# Mutating a nanobody against a DUF982 protein

The target was a DUF982 domain-containing protein from Nitrobacteraceae.

Target sequence: MRYRTNQGLLIEAETSAGAIRRLRESSWNEQNLSDEAYMEAVADRMFQEGIHVSTLSPDMFIAGLLRGGLLTREPDDTQPDAANQEADRK

Starting nanobody sequence: QLQLVESGGGLVQAGGSMRLSCAASGTVNIYVIGWHRQAPGKQRELVAKIEGDSTNYDDSVKGRFTISRDNTKNTVYLQMNSLKVEDTAVYYCAAILYSGPPGDYWGQGTQVTVSS

Modelled complex:
């Protein structure tokens, strides 16, 4: 799975938990938290925007970041023709 | 959207003083803000930070550097006293927002050169 942050950082991970670890490791202030504490810190900050991000599972947390616009999912390098079909629907 | 602009760097003699400024553009709530530095051939390191009411300093600058905030100007300062040649570095301001994207925000840096 490939994600891009709003700062242009590319995150490649096999799982949502792996993506969270990569995000945490990129933070200058929070890299020493546990992955779970990092998720909770981010969710608390997002609450001020009125965006509720679940910390019940890694998958639910990543879905929350995608809805909040903090991550954008990018296709894999070998993406099949499905991406071209989506572009044609314009 | 947050932009950070550092200023106040330059050339100073050892034993001298200098104040750096980090101006934040936009009406955003900053969760934590800090000064980092990168000397030639070294990794970037945290120098000082403000998180809420708490301040933290690297041991190499304790007693010589003071971080402060002026919320009315949305500006953070680093007062550097008793400067040493080893303080020579590019100094960066960095922030994390309460209500923003999870990515880090960085300024472009300001050069501080301490001559003997």
């Amino acid at each position: 799975m490939r994600y891009r942050t709003n700062q242009g950082l590319l995150i490649e991970a096999e799982t949502s938990a792996g993506a969270i670890r990569r995000l945490r490791e990129s933070s200058w202030n929070e890299q020493n938290l546990s992955d779970e504490a990092y998720m909770e810190a981010v969710a608390d900050r997002m609450f001020q925007e009125g965006i509720h991000v679940s910390t019940l599972s890694p998958d639910m947390f990543i879905a929350g970041l995608l809805r909040g616009g903090l991550l954008t999912r990018e296709p894999d390098d070998t993406q099949p023709d499905a991406a071209n079909q989506e572009a044609d629907r314009k | 959207q947050l932009q950070l602009v550092e200023s106040g760097g330059g050339l100073v003699q050892a034993g001298g003083s200098m104040r750096l400024s980090c101006a934040a553009s936009g009406t955003v709530n900053i969760y934590v803000i800090g000064w980092h530095r990168q000397a030639p051939g070294k990794q970037r390191e945290l120098v000082a930070k403000i998180e809420g009411d708490s301040t933290n300093y690297d041991d190499s600058v304790k007693g010589r550097f003071t971080i402060s905030r002026d919320n009315t100007k949305n500006t953070v300062y680093l007062q550097m006293n008793s400067l040493k040649v080893e303080d020579t570095a590019v100094y960066y301001c960095a922030a994390i927002l309460y209500s923003g994207p999870p990515g880090d925000y960085w300024g472009q840096g300001t050069q501080v050169t301490v001559s003997s």

All structures and effects on binding described here are a prediction model's estimates, presumably reasonable but never measured.

## Target W28 and the binder's CDR3 loop

The first mutant was A95->Y + I96->W, and by the model's reckoning it was a far weaker binder than its parent, the starting nanobody. In the parent's CDR3, I96 lay against target W28, while A95 only grazed it. With both enlarged, the model could not place the binder reliably. The aromatic rings may have crowded the space that W28 needs, though the pair did not reveal which mutation mattered.

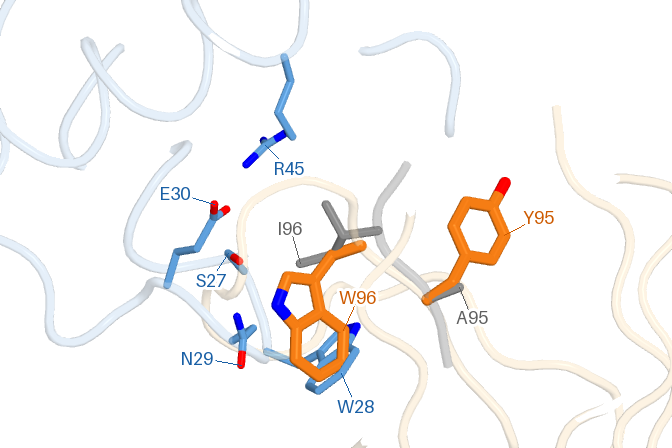
A95->Y + I96->W laid onto the parent's pose near target W28 and N29, with old side chains in gray, new ones in orange and target residues in blue. Here and below, any dashes link polar atoms that lie close in one sampled model; the text goes by what most predictions agree on, which may be fewer bonds.

The G100->R mutant was set against the parent, and its predicted binding was superior. G100, in CDR3, had only brushed target M46 and L70. R100 made a backbone hydrogen bond to target Q7, as did binder P102, while binder P101 moved from target L70 to V42 and M46. Replacing a flexible glycine may have settled the loop into a more suitable shape. This mutant became the parent.

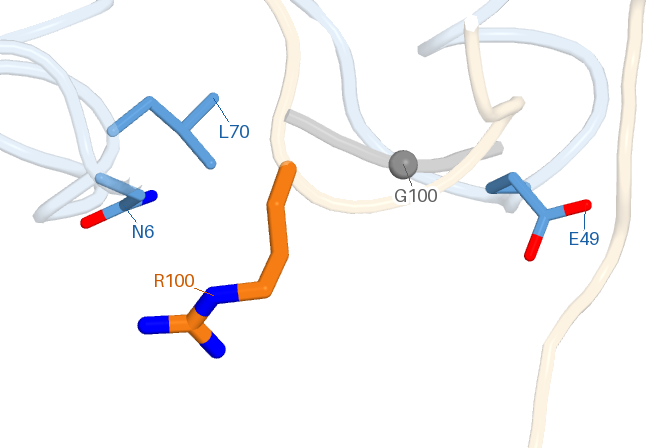
G100->R, shown with target N6, E49 and L70.

The model said that I33->V, in CDR1, weakened the interface. Isoleucine and valine both made only marginal contact with target W28, and binder I96 gained a contact with target N29. These contacts did not explain the loss, and the mutation was not kept.

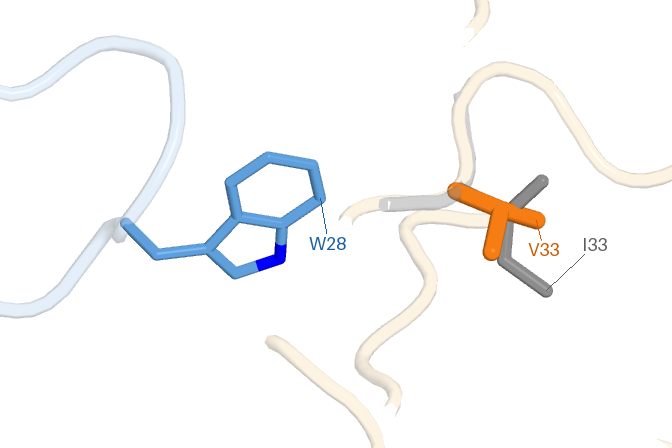
I33->V, shown with target W28.

V32->A + P101->F gave, by the model's estimate, a weaker binder than the parent. In CDR1, V32 had touched target W28 and N29, but the shorter alanine reached only W28. In CDR3, F101 exchanged proline's contacts with target V42 and M46 for T5, L23, L65 and L70. Binder E51 and I96 picked up target N29, but R100 and P102 lost their backbone hydrogen bonds to target Q7. The ring may have found new hydrophobic partners at the expense of the loop's fit, although V32->A could also have contributed.

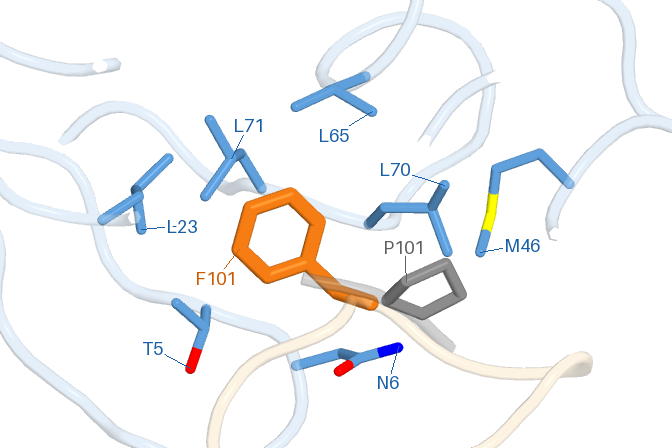
P101->F, shown with target T5, L23, M46, L65 and L70.

## Side chains facing target R45 and W28

When Y98->F was compared with the parent, its computed binding was far inferior. Y98, in CDR3, had rested against target R45 and E49, and the mutant had no dependable binding position. Phenylalanine lacks only tyrosine's hydroxyl, which suggests that this charged patch suits a ring with a polar tip.

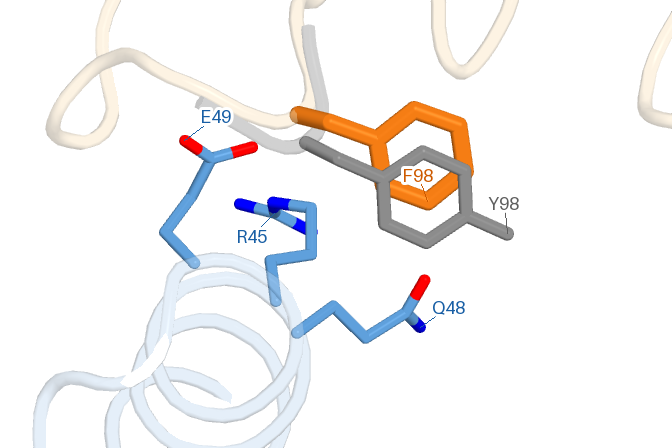
Y98->F, shown with target R45, Q48 and E49.

According to the model, Y31->E greatly weakened the interface. Y31, in CDR1, had also leaned on target R45, and with glutamate there the model found no convincing complex. An acid might seem a natural partner for arginine, but an aromatic ring offers a broad face for arginine's flat end to lie on. That packing was probably worth more here than an opposite charge.

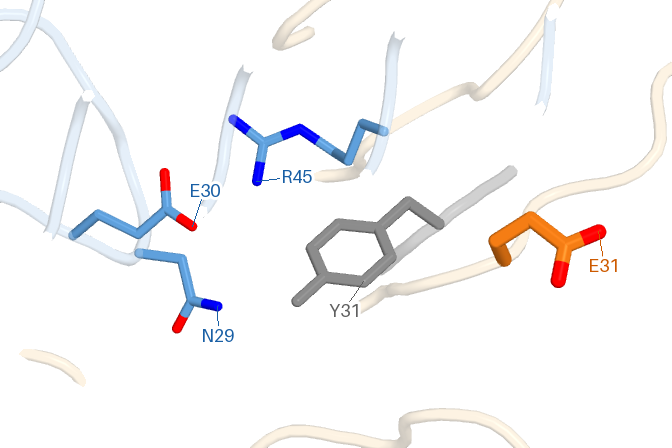
Y31->E, shown with target N29, E30 and R45.

The model reckoned I96->Q a much weaker binder than the parent. I96 had supplied a nonpolar surface for target W28, and the glutamine mutant could not be placed with confidence. Together with the earlier mutant carrying tryptophan here, this suggested that position 96 needs a hydrophobic side chain of moderate size. The parent still carried only G100->R.

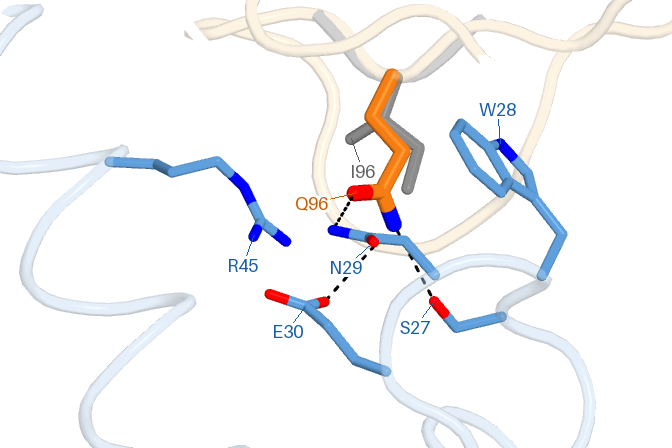
I96->Q, shown with target W28, N29 and R45.

## The hydrophobic patch at target V42 and L70, and the W28 pocket

P102->I was set against the parent, and its modelled binding came out superior. P102, in CDR3, had contacted target L23 and L65 and made a backbone hydrogen bond to Q7. Isoleucine kept these and also reached target V42, L70 and L71. Binder P101 added packing with target R45 and L70 and a backbone hydrogen bond to R45, though binder R100 lost its bond to Q7. The branched side chain apparently filled the hydrophobic patch more fully than proline's compact ring. The mutation was carried forward with G100->R.

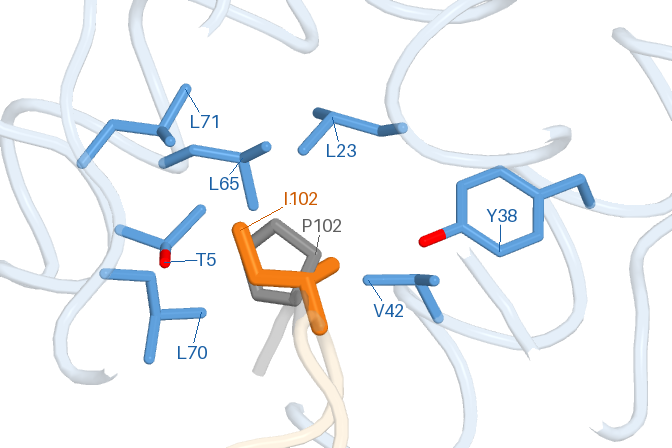
P102->I, shown with target L23, V42, L65, L70 and L71.

The model indicated that P101->G + I102->G severely weakened the interface. The original pair had covered target V42, R45, M46 and the nearby leucines. G101 merely skimmed V42, M46 and L70, and G102 hardly reached R45. The binder shifted on the target, and its R100 lost contact with target N6. Glycines offer no side chain to bury and make a loop more flexible, and either effect could have been costly.

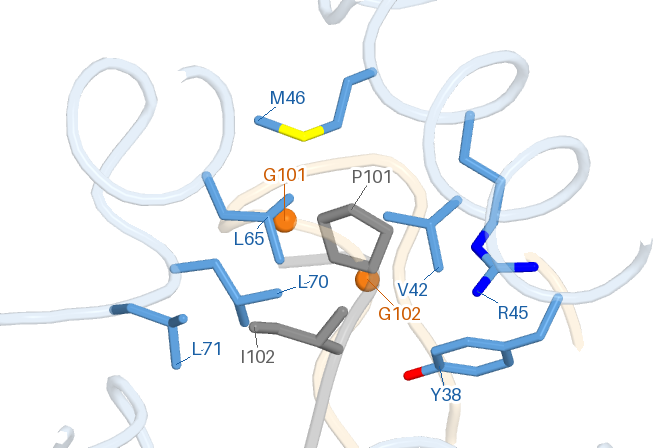
P101->G + I102->G, shown with target V42, R45, M46 and L70.

By the model's reckoning, A94->Y was a far weaker binder than the parent. A94, at the base of CDR3, had sat directly against target W28, and the tyrosine mutant yielded no trustworthy arrangement. Alanine's small size probably leaves room for the target's tryptophan, so a large ring here would occupy the pocket that W28 needs.

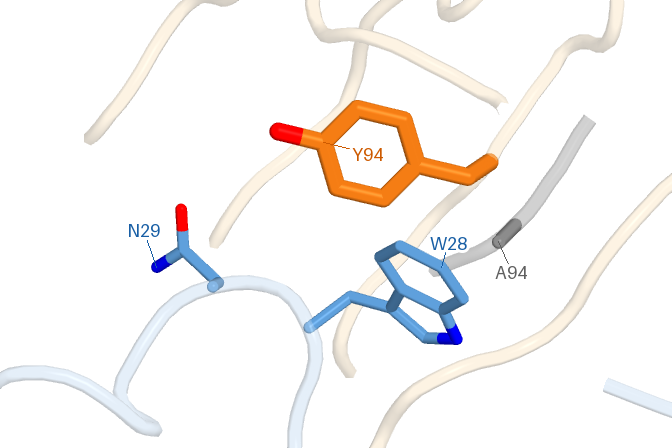
A94->Y, shown with target W28 and N29.

Compared with the parent, E51->Q + I102->L had inferior predicted binding. Position 51, in CDR2, scarcely met target N29 with either side chain. L102 retained isoleucine's hydrophobic partners and added target T5, but lost the backbone hydrogen bond to Q7. Binder Y105 also lost its bond to Q7, and binder S99 left target E49, while R100 gained contacts with target N6 and Q7. The changes clustered around CDR3, although the pair alone could not assign the blame.

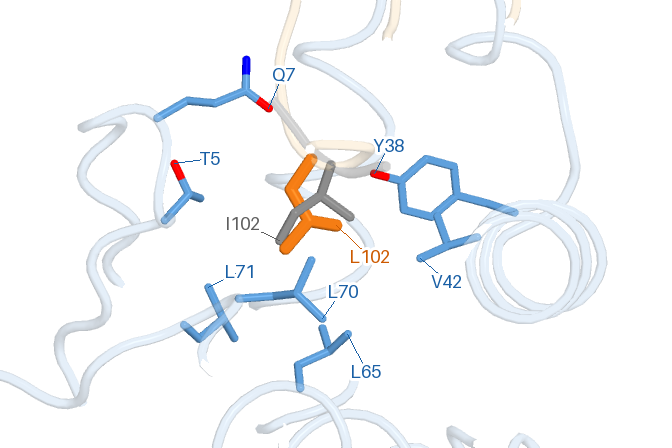
I102->L from the double mutant, shown with target T5, Q7, V42, L65 and L70.

## In and around the target's N6 and Q7 loop

The model said that A95->Y + R100->D weakened the interface. Y95, like alanine, made little contact with target W28. D100 replaced arginine's packing against target N6 with hydrogen bonds to N6 and Q7, but binder P101 and I102 lost their backbone bonds to target R45 and Q7, respectively. The new bonds may have pulled the loop out of position, though neither mutation was tested alone. A complex was still predicted with Y95, which pointed toward I96->W as the more disruptive part of the first mutant.

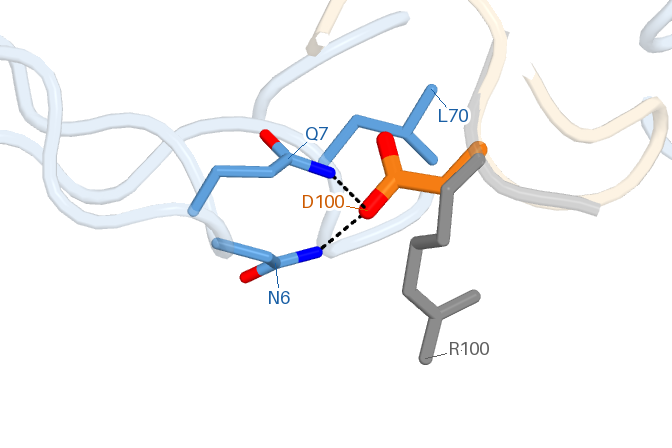
R100->D, shown with target N6, Q7 and L70.

I102->L on its own was, in the model's estimation, a weaker binder than the parent. Leucine kept target V42, L70 and L71 and gained T5, but gave up L23, L65 and the backbone bond to Q7. Binder Y105 again lost its bond to Q7 and S99 its contact with target E49, while binder R100 and D104 formed new hydrogen bonds to the target loop. Leucine and isoleucine are the same size, so the position of the branch probably mattered. The parent kept I102.

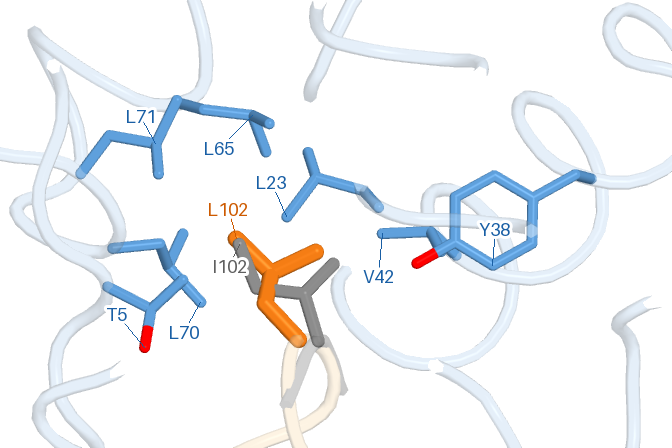
I102->L alone, shown with target T5, L23, V42, L65 and L70.

I33->V was tried again, now alongside P102->I, and the model said that it strengthened the interface. Both side chains remained at the very edge of contact with target W28, so the contacts again offered no explanation. The reversal showed that a mutation's predicted effect can differ from one parent to another. V33 was carried forward.

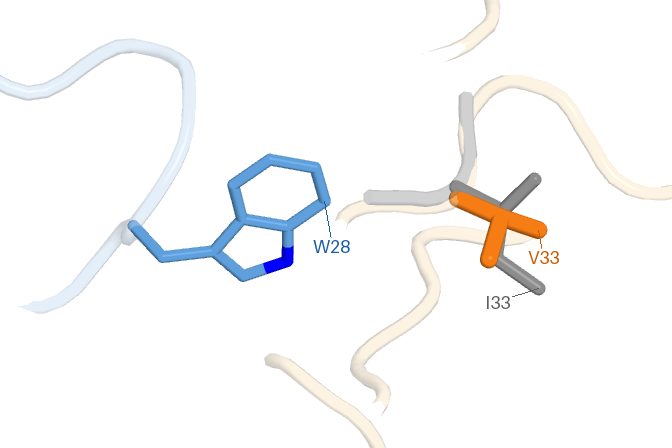
I33->V in the parent carrying I102, shown with target W28.

Y105->N was set against this new parent, and its computed binding was far inferior. Y105, at the end of CDR3, had both packed against target Q7 and hydrogen-bonded to it. Asparagine kept only the bond. Binder R100 also lost its hold on target N6, and the binder's own N29 lost a hydrogen bond to target E49, although binder I96 gained contacts with target N29 and R45. A small polar group was apparently no substitute for the ring.

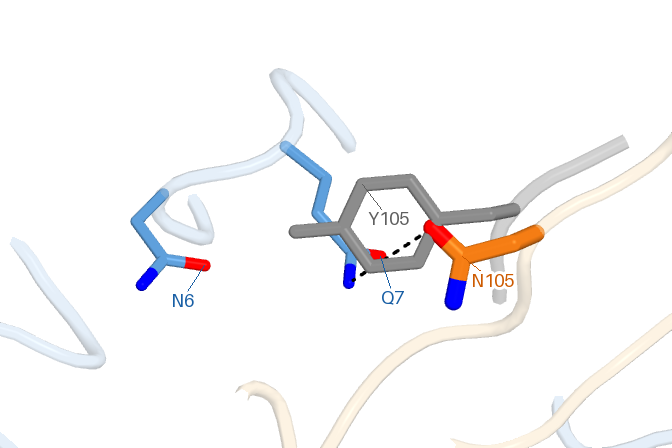
Y105->N, shown with target N6 and Q7.

The model judged that Y105->F weakened the interface. Phenylalanine preserved the packing against target Q7 but could not make the hydrogen bond, and binder R100 again let go of target N6. The predicted loss was smaller than with asparagine, suggesting that the ring mattered most and that the hydroxyl added to it. Y105 stayed.

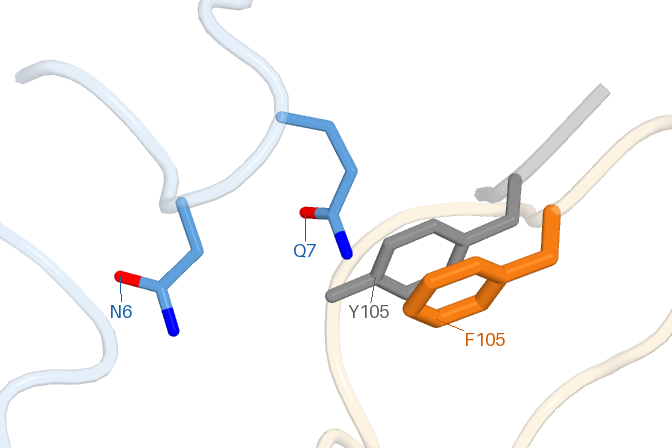
Y105->F, shown with target N6 and Q7.

By the model's reckoning, E51->Q + R100->Y was a stronger binder than the parent. Neither residue at position 51 made lasting contact with the target. R100 had packed against and hydrogen-bonded to target N6, whereas Y100 lay across T5, N6, Q7 and L70 and bonded to the backbones of N6 and L70. Tyrosine's ring and hydroxyl seem well suited to a site where polar and hydrophobic residues meet, but its effect was not separated from that of E51->Q. Both mutations were carried forward.

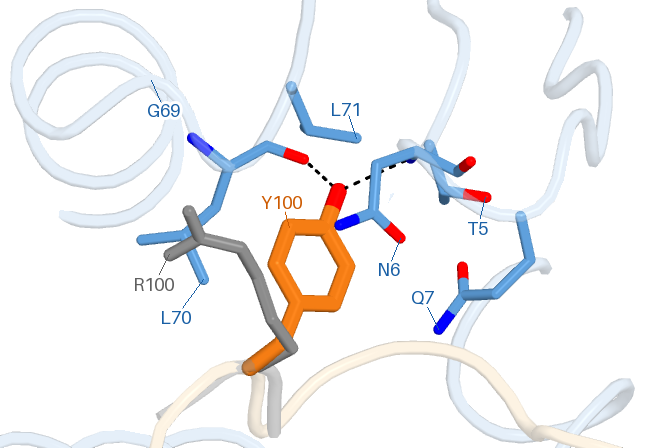
R100->Y, shown with target T5, N6, Q7 and L70.

When P101->Y + D104->V was compared with the parent, its predicted binding was far inferior. P101 had fitted against target V42, R45, M46 and L70, with a backbone bond to R45. D104, also in CDR3, had contacted target S27 and W28 and hydrogen-bonded to the W28 backbone. The model could not settle on a complex for the mutant. Tyrosine may have been too bulky and valine's side chain could not replace the hydrogen bond, so either might have been responsible.

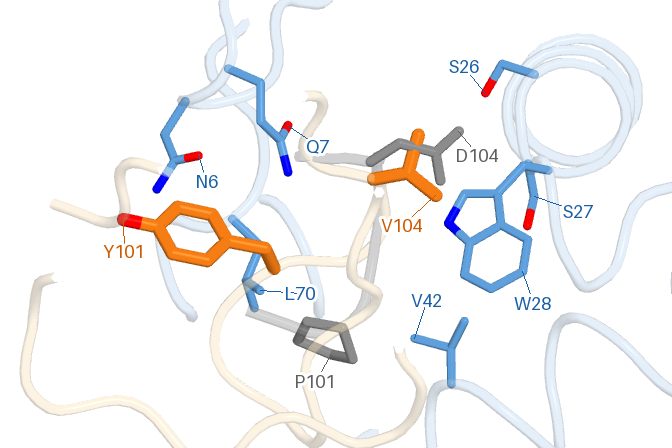
P101->Y + D104->V laid onto the parent's pose, shown with target S27, W28, V42 and L70.

## The interface as a whole

The best design differed from the start by I33->V + E51->Q + G100->Y + P102->I. It was predicted to bind far better than the starting nanobody, and its interface was modelled with confidence.

Final sequence: QLQLVESGGGLVQAGGSMRLSCAASGTVNIYVVGWHRQAPGKQRELVAKIQGDSTNYDDSVKGRFTISRDNTKNTVYLQMNSLKVEDTAVYYCAAILYSYPIGDYWGQGTQVTVSS

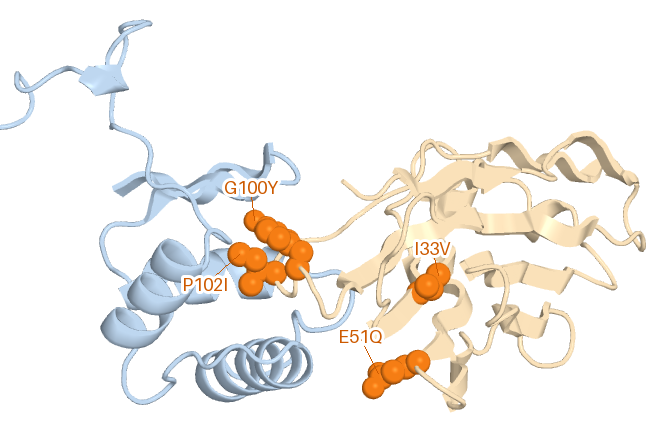
The final complex, with the target in pale blue, the binder in pale orange and the side chains that differ from the start as orange spheres.

The predictions favored a binder that surrounds target W28, using V32, H36, L46, K49, A94, I96, D104 and W106. Within that pocket, they favored a small residue at 94 and a medium-sized hydrophobic one at 96. Facing target R45, they favored tyrosines at binder positions 31 and 98, including the hydroxyl at 98.

In CDR3, the preferred design placed Y100 between target N6 and L70, P101 against target V42 and M46, and I102 in the leucine-rich patch, where isoleucine outdid both proline and leucine. At binder position 105, the predictions favored a ring that can also hydrogen-bond to the target's N6 and Q7 loop. Binder V33 and Q51 had no clear role in the contacts and offer no general rule.

The predictions argued against adding bulk at binder position 94, putting a polar group at 96, or replacing the tyrosines at 31, 98 and 105. On the less direct evidence of paired mutations, they also disfavored large rings at 96 and 101, glycines at 101 and 102, and the loss of aspartate at 104.